Designing an antibody Fv against an Alicyclobacillus (2Fe-2S)-binding protein

The target is a (2Fe-2S)-binding protein from Alicyclobacillus: MSWTKVASLSEVPVGAMKQVTIDDLDIAIYHTDQGFYATSDVCTHASAFLTDGKLVGCIVECPKHGGKFNVTNGEPTAFPCVIPVETFPIEMRNDEIWVEA

The starting Fv, with heavy (HC) and light (LC) chains each numbered sequentially: VH: EVQLVESGGGLVQPGGSLRLSCAASGFKRKSPQTNWVRQAPGKGLEWVGQIVDQYRRSTTHYAESVKGRFTISRDDSKNSLYLQMNSLKTEDTAVYYCARPEVSSEEDPLYWGQGTTVTVSS VL: DIVMTQTPLSLSVTPGQPASISCKSSQSLLSEFGDSFLNWVLQKPGQSPQRLIYEASNRDSGVPDRFSGSGSGTDFTLKISRVEAEDVGVYYCMQDLIGWTFGQGTKLEIK

Structure prediction before any mutation:
Amino acid sequence: MSWTKVASLSEVPVGAMKQVTIDDLDIAIYHTDQGFYATSDVCTHASAFLTDGKLVGCIVECPKHGGKFNVTNGEPTAFPCVIPVETFPIEMRNDEIWVEA
Amino acid sequence: EVQLVESGGGLVQPGGSLRLSCAASGFKRKSPQTNWVRQAPGKGLEWVGQIVDQYRRSTTHYAESVKGRFTISRDDSKNSLYLQMNSLKTEDTAVYYCARPEVSSEEDPLYWGQGTTVTVSS
Amino acid sequence: DIVMTQTPLSLSVTPGQPASISCKSSQSLLSEFGDSFLNWVLQKPGQSPQRLIYEASNRDSGVPDRFSGSGSGTDFTLKISRVEAEDVGVYYCMQDLIGWTFGQGTKLEIK
Repeated sequence: MSWTKVASLSEVPVGAMKQVTIDDLDIAIYHTDQGFYATSDVCTHASAFLTDGKLVGCIVECPKHGGKFNVTNGEPTAFPCVIPVETFPIEMRNDEIWVEA
Repeated sequence: EVQLVESGGGLVQPGGSLRLSCAASGFKRKSPQTNWVRQAPGKGLEWVGQIVDQYRRSTTHYAESVKGRFTISRDDSKNSLYLQMNSLKTEDTAVYYCARPEVSSEEDPLYWGQGTTVTVSS
Repeated sequence: DIVMTQTPLSLSVTPGQPASISCKSSQSLLSEFGDSFLNWVLQKPGQSPQRLIYEASNRDSGVPDRFSGSGSGTDFTLKISRVEAEDVGVYYCMQDLIGWTFGQGTKLEIK
């Protein structure tokens, strides 16, 4: 596992999310009012990208069927989604966003 | 071209074990979800179980009829999934299919293999 | 467990005539968007299954527009506006809210 620069801070303003790819992994990064978080970008309930959905606070909503996850810990927030999305360490370094995967 | 290929079917006695494989090729992305579905001779489709396979974790779910006897697992060095079937019963006789969606922004394609036949009889 | 019930279990249809298949679930399949976790799957003779409809009413790519799905929650319908010979096979409704569950299947034949 290693750290990768995936974006600059200016690319992901507060309230935004962005898909980044490390090797063959699609990862969502989220800039919330609580800081930066990273999860797998593939919804566990539907084969859809979370970054194609909507981010409200720390809750991301999958564009298909409306599945919701807390981006801070990957946990689903409402039935029928019961499988958490995988999370990844994320850090801001000198206005750069870095993810360990 | 996207393909799913099941293999490992055959004839086995009741109480025996068998391991099926689902090999994928041509997928643009590593899909987290794969389902196993079976069809007994002359009968309808029956869901067996699923794996939601992420980077470092996986979660499995099973139909009640196979829970405790069947296990879905993966091979991280190969793009293959396994269905381990233990304590087989005659009612497990079926064609077994794997089905996997591809992850896409625009459409939600669902791919199926050709099936592999398991016969449980003495 | 969610139970899916199809009616009828068999249809014999004159070419060019409509067909309709009903599917009922034992509990609501509604999503938070108001879409339903309901699919229609066709298995033609000697072939693997293929999905026709997802989210109750959305056709998969390549599926002719004579196929339409409708319904919400617990009651769903697949309609074929004008049956053709290539439509023969067994049609299944399938929920994907909690695992998968198939209905019993409806065999469509041409008379």

All structures here are computed rather than measured, as is every verdict on whether an edit strengthens, weakens or preserves binding.

1. HC Ser105Gly + LC Phe33Asp is expected to reduce affinity relative to the starting design, our first reference. HC Ser105 hydrogen-bonds to target Asp52, and glycine has no hydroxyl to offer. LC Phe33 lies against target Glu61 and the loop from Pro63 to Gly66, whereas aspartate reaches only Gly66 and brings a negative charge near Glu61. Either loss could be responsible, and neither edit is kept.

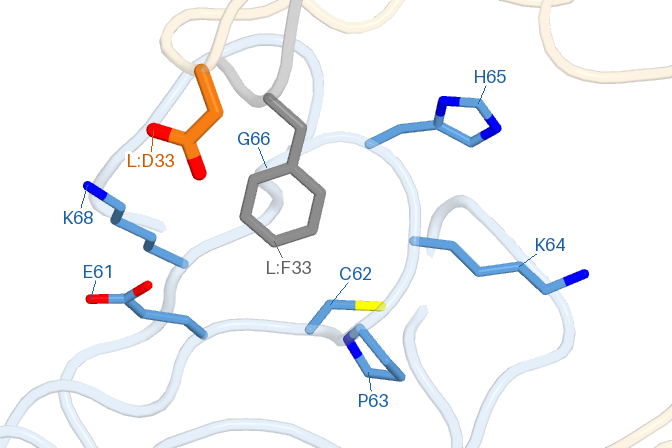
LC Phe33Asp beside target Glu61 to Gly66 and Lys68, with the old side chain in gray, the new one in orange and target residues in blue. Here and below, any dashes link polar atoms that lie close in one sampled model; a bond that most other predictions lack is treated as absent in the text.

2. HC Pro32Phe + HC Val52Thr is predicted to diminish binding sharply. In the reference, HC Pro32 rests on target Val42, and HC Val52 on target Thr44 and Ile83. The mutant cannot be placed reliably on the target, so there are no new contacts to read. Phenylalanine may be too bulky, or threonine too polar, for these largely nonpolar contacts. The reference stands.

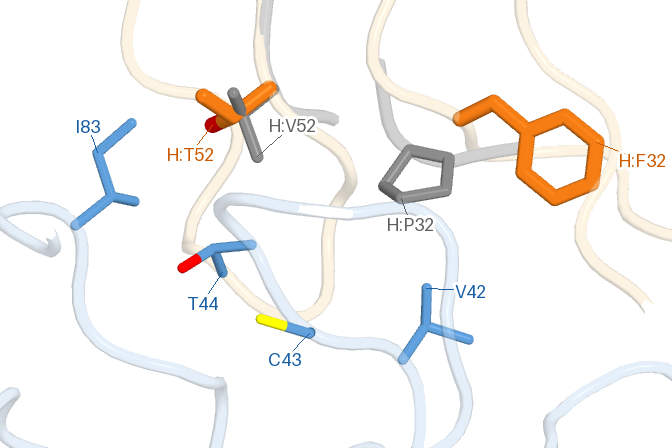
HC Pro32Phe + HC Val52Thr laid onto the reference pose, with target Val42, Cys43, Thr44 and Ile83.

3. HC Tyr55Pro + HC Arg56Ser leaves predicted binding about the same. Proline still touches target Leu25 but gives up tyrosine's contacts with Phe88 and Ala101 and its backbone hydrogen bond to Glu86. Serine loses target Met1 and replaces arginine's salt bridge to Glu86 with a hydrogen bond. Elsewhere, HC Lys30 gains a salt bridge to target Asp24, which may offset these losses. The edits are not carried forward.

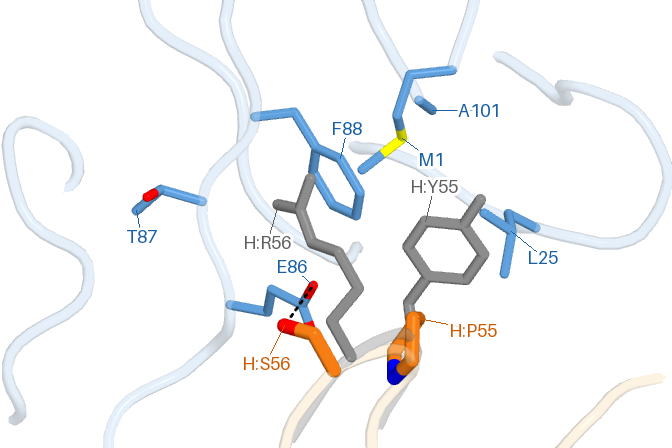
HC Tyr55Pro + HC Arg56Ser among target Met1, Leu25, Glu86, Phe88 and Ala101.

4. HC Gln33Ile + LC Phe33Leu is expected to enhance affinity. HC Gln33 only grazes target Thr44 and His45, while isoleucine settles against His45 and Ala46, plausibly burying more nonpolar surface. LC Leu33 keeps target Pro63, His65 and Gly66 but releases Glu61 and Lys64. LC Asp96 also gains a backbone hydrogen bond to target His45, and HC Lys30 pairs with target Asp24. The credit cannot be divided between the edits, and both enter the new reference.

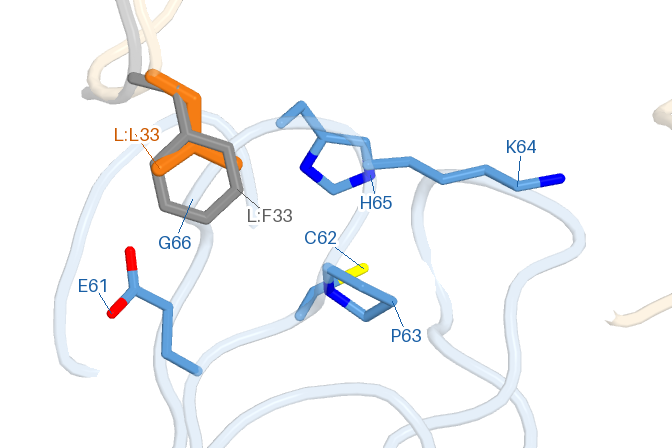
LC Phe33Leu next to the target stretch from Glu61 to Gly66.

5. HC Tyr55Lys is expected to have little effect on affinity. Lysine retains the contact with target Leu25 and the backbone hydrogen bond to Glu86, but not the ring's packing against Glu86, Phe88 and Ala101. Neighboring HC Arg56 now reaches target Phe88, perhaps compensating. The ring appears dispensable, though tyrosine stays in the reference.

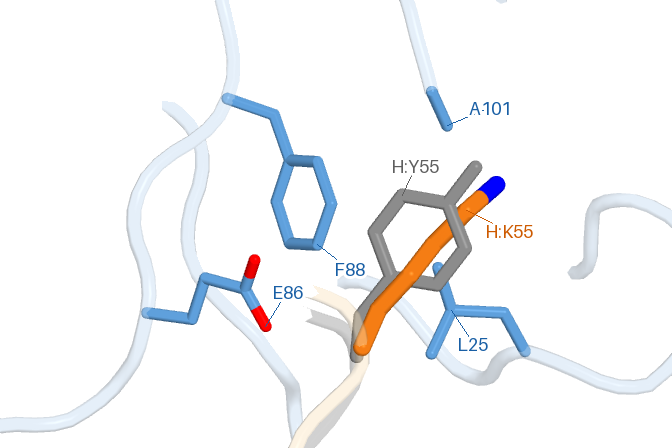
HC Tyr55Lys with target Leu25, Glu86, Phe88 and Ala101.

6. With HC Asp108Glu, predicted binding is essentially unchanged. Aspartate forms a salt bridge with target Lys64, whereas the longer glutamate lies against Ser47 and hydrogen-bonds to its backbone. Even a conservative edit can thus switch partners. The trade looks roughly even, and the edit is set aside.

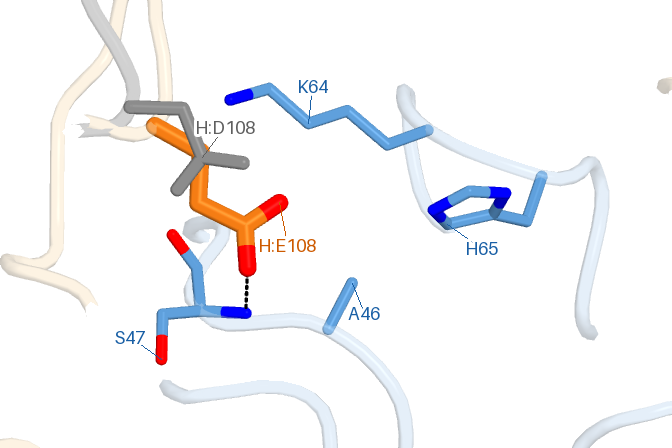
HC Asp108Glu near target Ala46, Ser47, Lys64 and His65.

7. HC Glu107Lys + LC Leu97Asp is expected neither to help nor to hurt. HC residue 107 merely brushes target Lys64 with either charge. LC Asp97 preserves the backbone hydrogen bond to target His45 but sheds leucine's packing against Phe79 and Pro80. LC Ile98 also leaves target Phe79 and HC Lys30 leaves target Asp24, while LC Asp35 picks up target His65. The contacts do not explain why these losses cost so little. Neither edit is adopted.

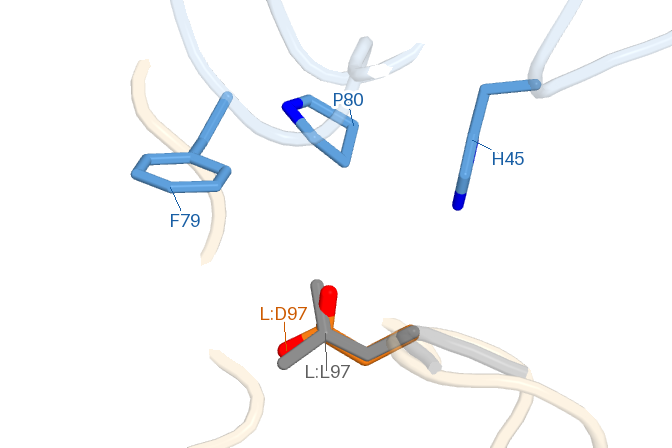
LC Leu97Asp alongside target His45, Phe79 and Pro80.

8. HC Pro101Gln + LC Ser31Asn is predicted to preserve binding at about the same level. Glutamine rests on target Ser47, as proline does. Asparagine exchanges serine's packing against target His65 for a hydrogen bond to that residue's backbone. HC Glu106 gains a backbone hydrogen bond to target Lys64, but LC Leu33 loses target His65 and LC Asp96 loses its bond to target His45. Gains and losses seem to cancel, and the reference is unchanged.

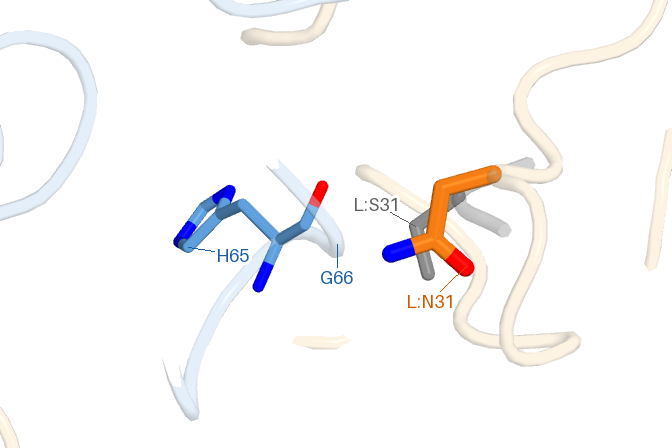
LC Ser31Asn with target His65 and Gly66.

9. HC Lys30Arg is predicted to boost binding. Lysine already touches target Asp24 and forms a salt bridge with it. Arginine does both and also reaches target Leu25. No other contact changes, so the likely advantage is a longer side chain whose broad guanidinium group adds packing while conserving the charge. This mutant becomes the reference.

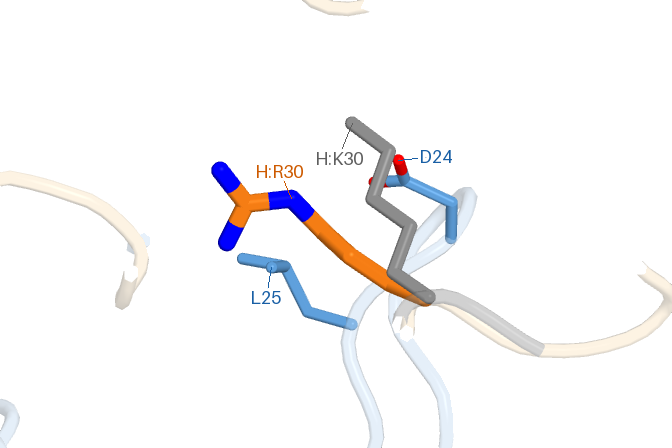
HC Lys30Arg beside target Asp24 and Leu25.

10. With HC Arg56His, predicted binding is much weaker. Arginine lies against target Met1 and Glu86, with a backbone hydrogen bond to Glu86. Histidine sits elsewhere, hydrogen-bonding to target Ser40 and the Val42 backbone and touching Thr44 and Val85. HC Arg57 gains a salt bridge to target Glu75, but HC Ile33 loses target His45 and Ala46, and HC Arg30 loses target Leu25. The binder appears to shift, and its new bonds probably fail to repay the lost packing. The edit is dropped.

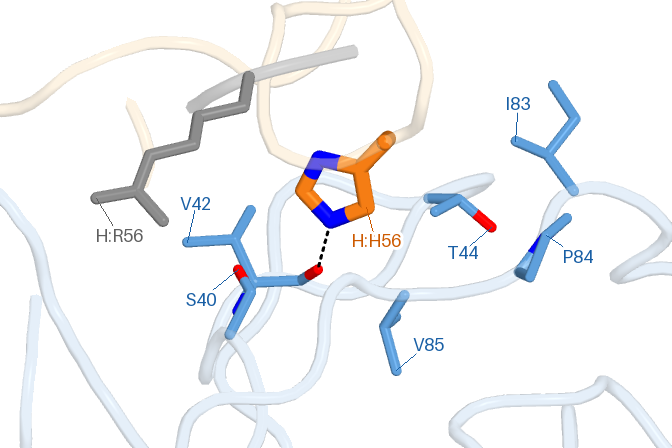
HC Arg56His, with the reference binder laid onto the mutant's pose, near target Ser40, Val42, Thr44 and Ile83 to Val85.

11. HC Arg57Phe makes no appreciable difference to predicted affinity. Arginine only skims target Pro84, Val85 and Glu86, while phenylalanine makes firmer contact with Glu86. An aromatic ring probably gains little from leaning on an acidic side chain. Arginine is retained.

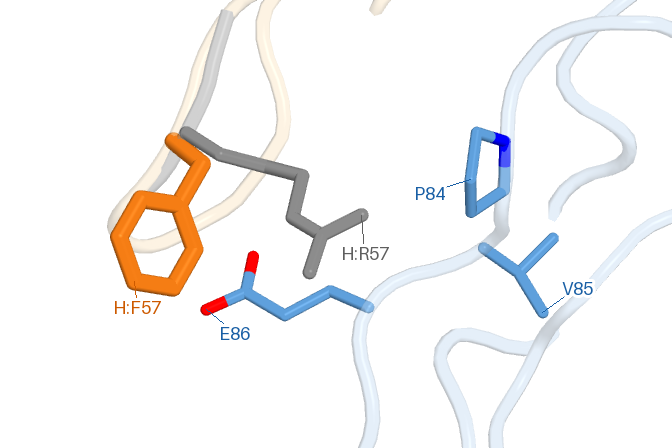
HC Arg57Phe by target Pro84, Val85 and Glu86.

12. HC Pro101Tyr + HC Val103Leu is expected to hurt binding. Tyrosine largely loses proline's contact with target Ser47. Leucine keeps valine's contacts with target Val42, Ser47 and Phe49 and adds Ala48, but the hydrogen bond from HC Ser105 to target Asp52 disappears. The added bulk may displace this part of CDR-H3, although neither edit can be singled out. Both are discarded.

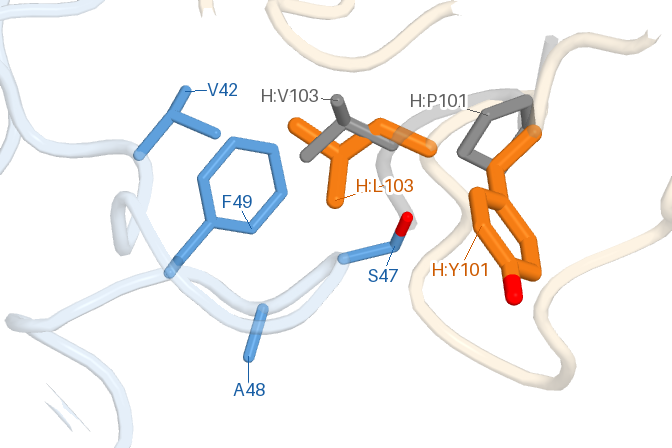
HC Pro101Tyr + HC Val103Leu with target Val42, Ser47, Ala48 and Phe49.

13. HC Tyr55Ile is expected to reduce affinity. Isoleucine keeps target Leu25, Phe88 and the backbone hydrogen bond to Glu86, but loses Ala101. That alone is a poor explanation, since the proline and lysine mutants lose it without penalty. Here HC Arg30 also parts from target Asp24 and Leu25, salt bridge included, so the branched side chain may do its harm indirectly. Tyrosine stays.

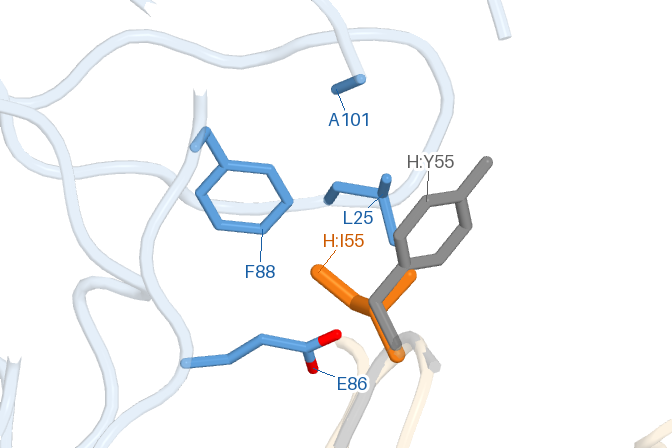
HC Tyr55Ile among target Leu25, Glu86, Phe88 and Ala101.

14. For HC Tyr55Lys + LC Glu32Ser, predicted binding holds steady. Lysine again keeps target Leu25 and the backbone bond to Glu86 while giving up Phe88 and Ala101. LC Glu32 forms a salt bridge with target Lys68 in the starting design, but in this reference it hardly meets the target. Serine is similarly peripheral, so there is probably little to lose. The pair is not kept.

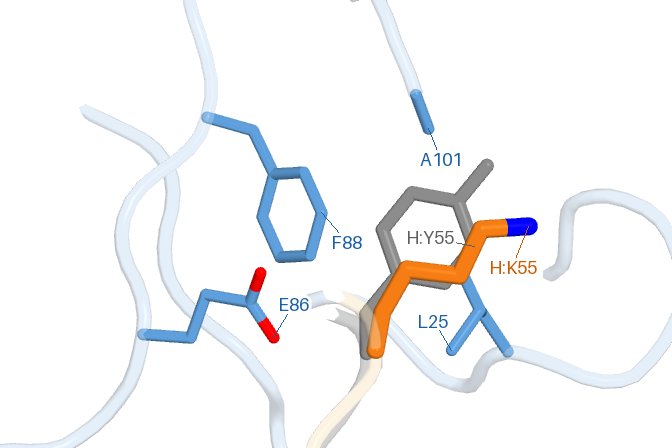
HC Tyr55Lys beside target Leu25, Glu86, Phe88 and Ala101.

15. With HC Asp108Gly + LC Glu32Ser, predicted binding is stronger. HC Asp108 by now only grazes target Ser47 and Lys64, and glycine makes no lasting contact. LC Ser32, like the glutamate, just brushes target His65 and Gly66. The visible gain is next door, where HC Glu107 forms a salt bridge with target Lys64. Glycine may loosen the loop or remove a competing charge, but neither edit is tested alone. Both are carried forward.

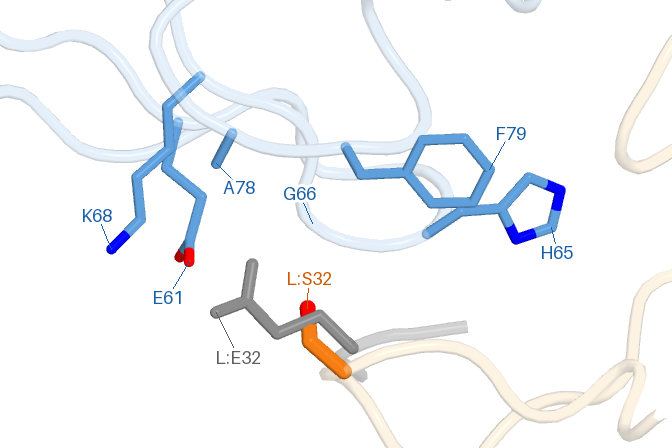
LC Glu32Ser near target Glu61, His65, Gly66, Lys68 and Phe79.

The best design carries HC Lys30Arg + HC Gln33Ile + HC Asp108Gly + LC Glu32Ser + LC Phe33Leu. It is predicted to bind far better than the starting design, and its interface is modelled with confidence.

Its sequence: VH: EVQLVESGGGLVQPGGSLRLSCAASGFKRRSPITNWVRQAPGKGLEWVGQIVDQYRRSTTHYAESVKGRFTISRDDSKNSLYLQMNSLKTEDTAVYYCARPEVSSEEGPLYWGQGTTVTVSS VL: DIVMTQTPLSLSVTPGQPASISCKSSQSLLSSLGDSFLNWVLQKPGQSPQRLIYEASNRDSGVPDRFSGSGSGTDFTLKISRVEAEDVGVYYCMQDLIGWTFGQGTKLEIK

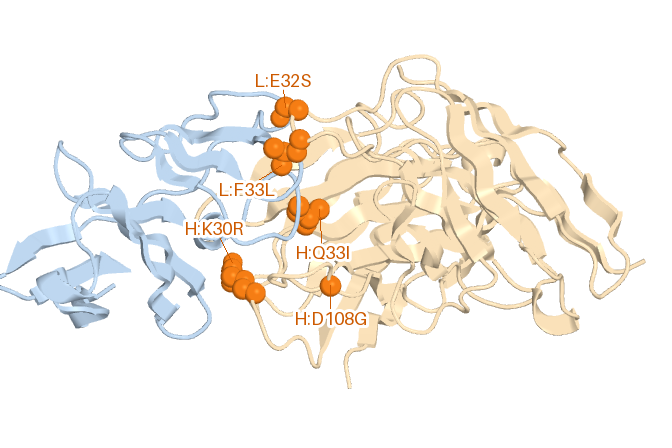
The whole final complex, with the target in pale blue, the binder in pale orange and side chains that differ from the start as orange spheres.

What does this target want from a binder? The predictions favor complementary charges: arginines at HC 29 and HC 30 for target Asp26 and Asp24, and glutamate at HC 107 for target Lys64. Along the target loop from Val42 to Phe49, they favor compact nonpolar side chains, supplied by HC Pro32, Ile33, Val52, Pro101 and Val103. Hydrophobic LC Leu33 and Phe37 cover the region around target His65. Hydrogen bonds run from HC 54 to 56 to target Glu86, from LC 96 and 97 to target His45, and from HC Ser105 to target Asp52. Several use the binder's backbone, which may be why HC 55 and LC 97 tolerate some very different side chains.

The predictions argue against histidine at HC 56 and isoleucine at HC 55, both of which disturb contacts beyond their own position. Less certainly, because these edits come in pairs, they disfavor extra bulk at HC 32 or 103, tyrosine at HC 101, threonine at HC 52, glycine at HC 105 and aspartate at LC 33.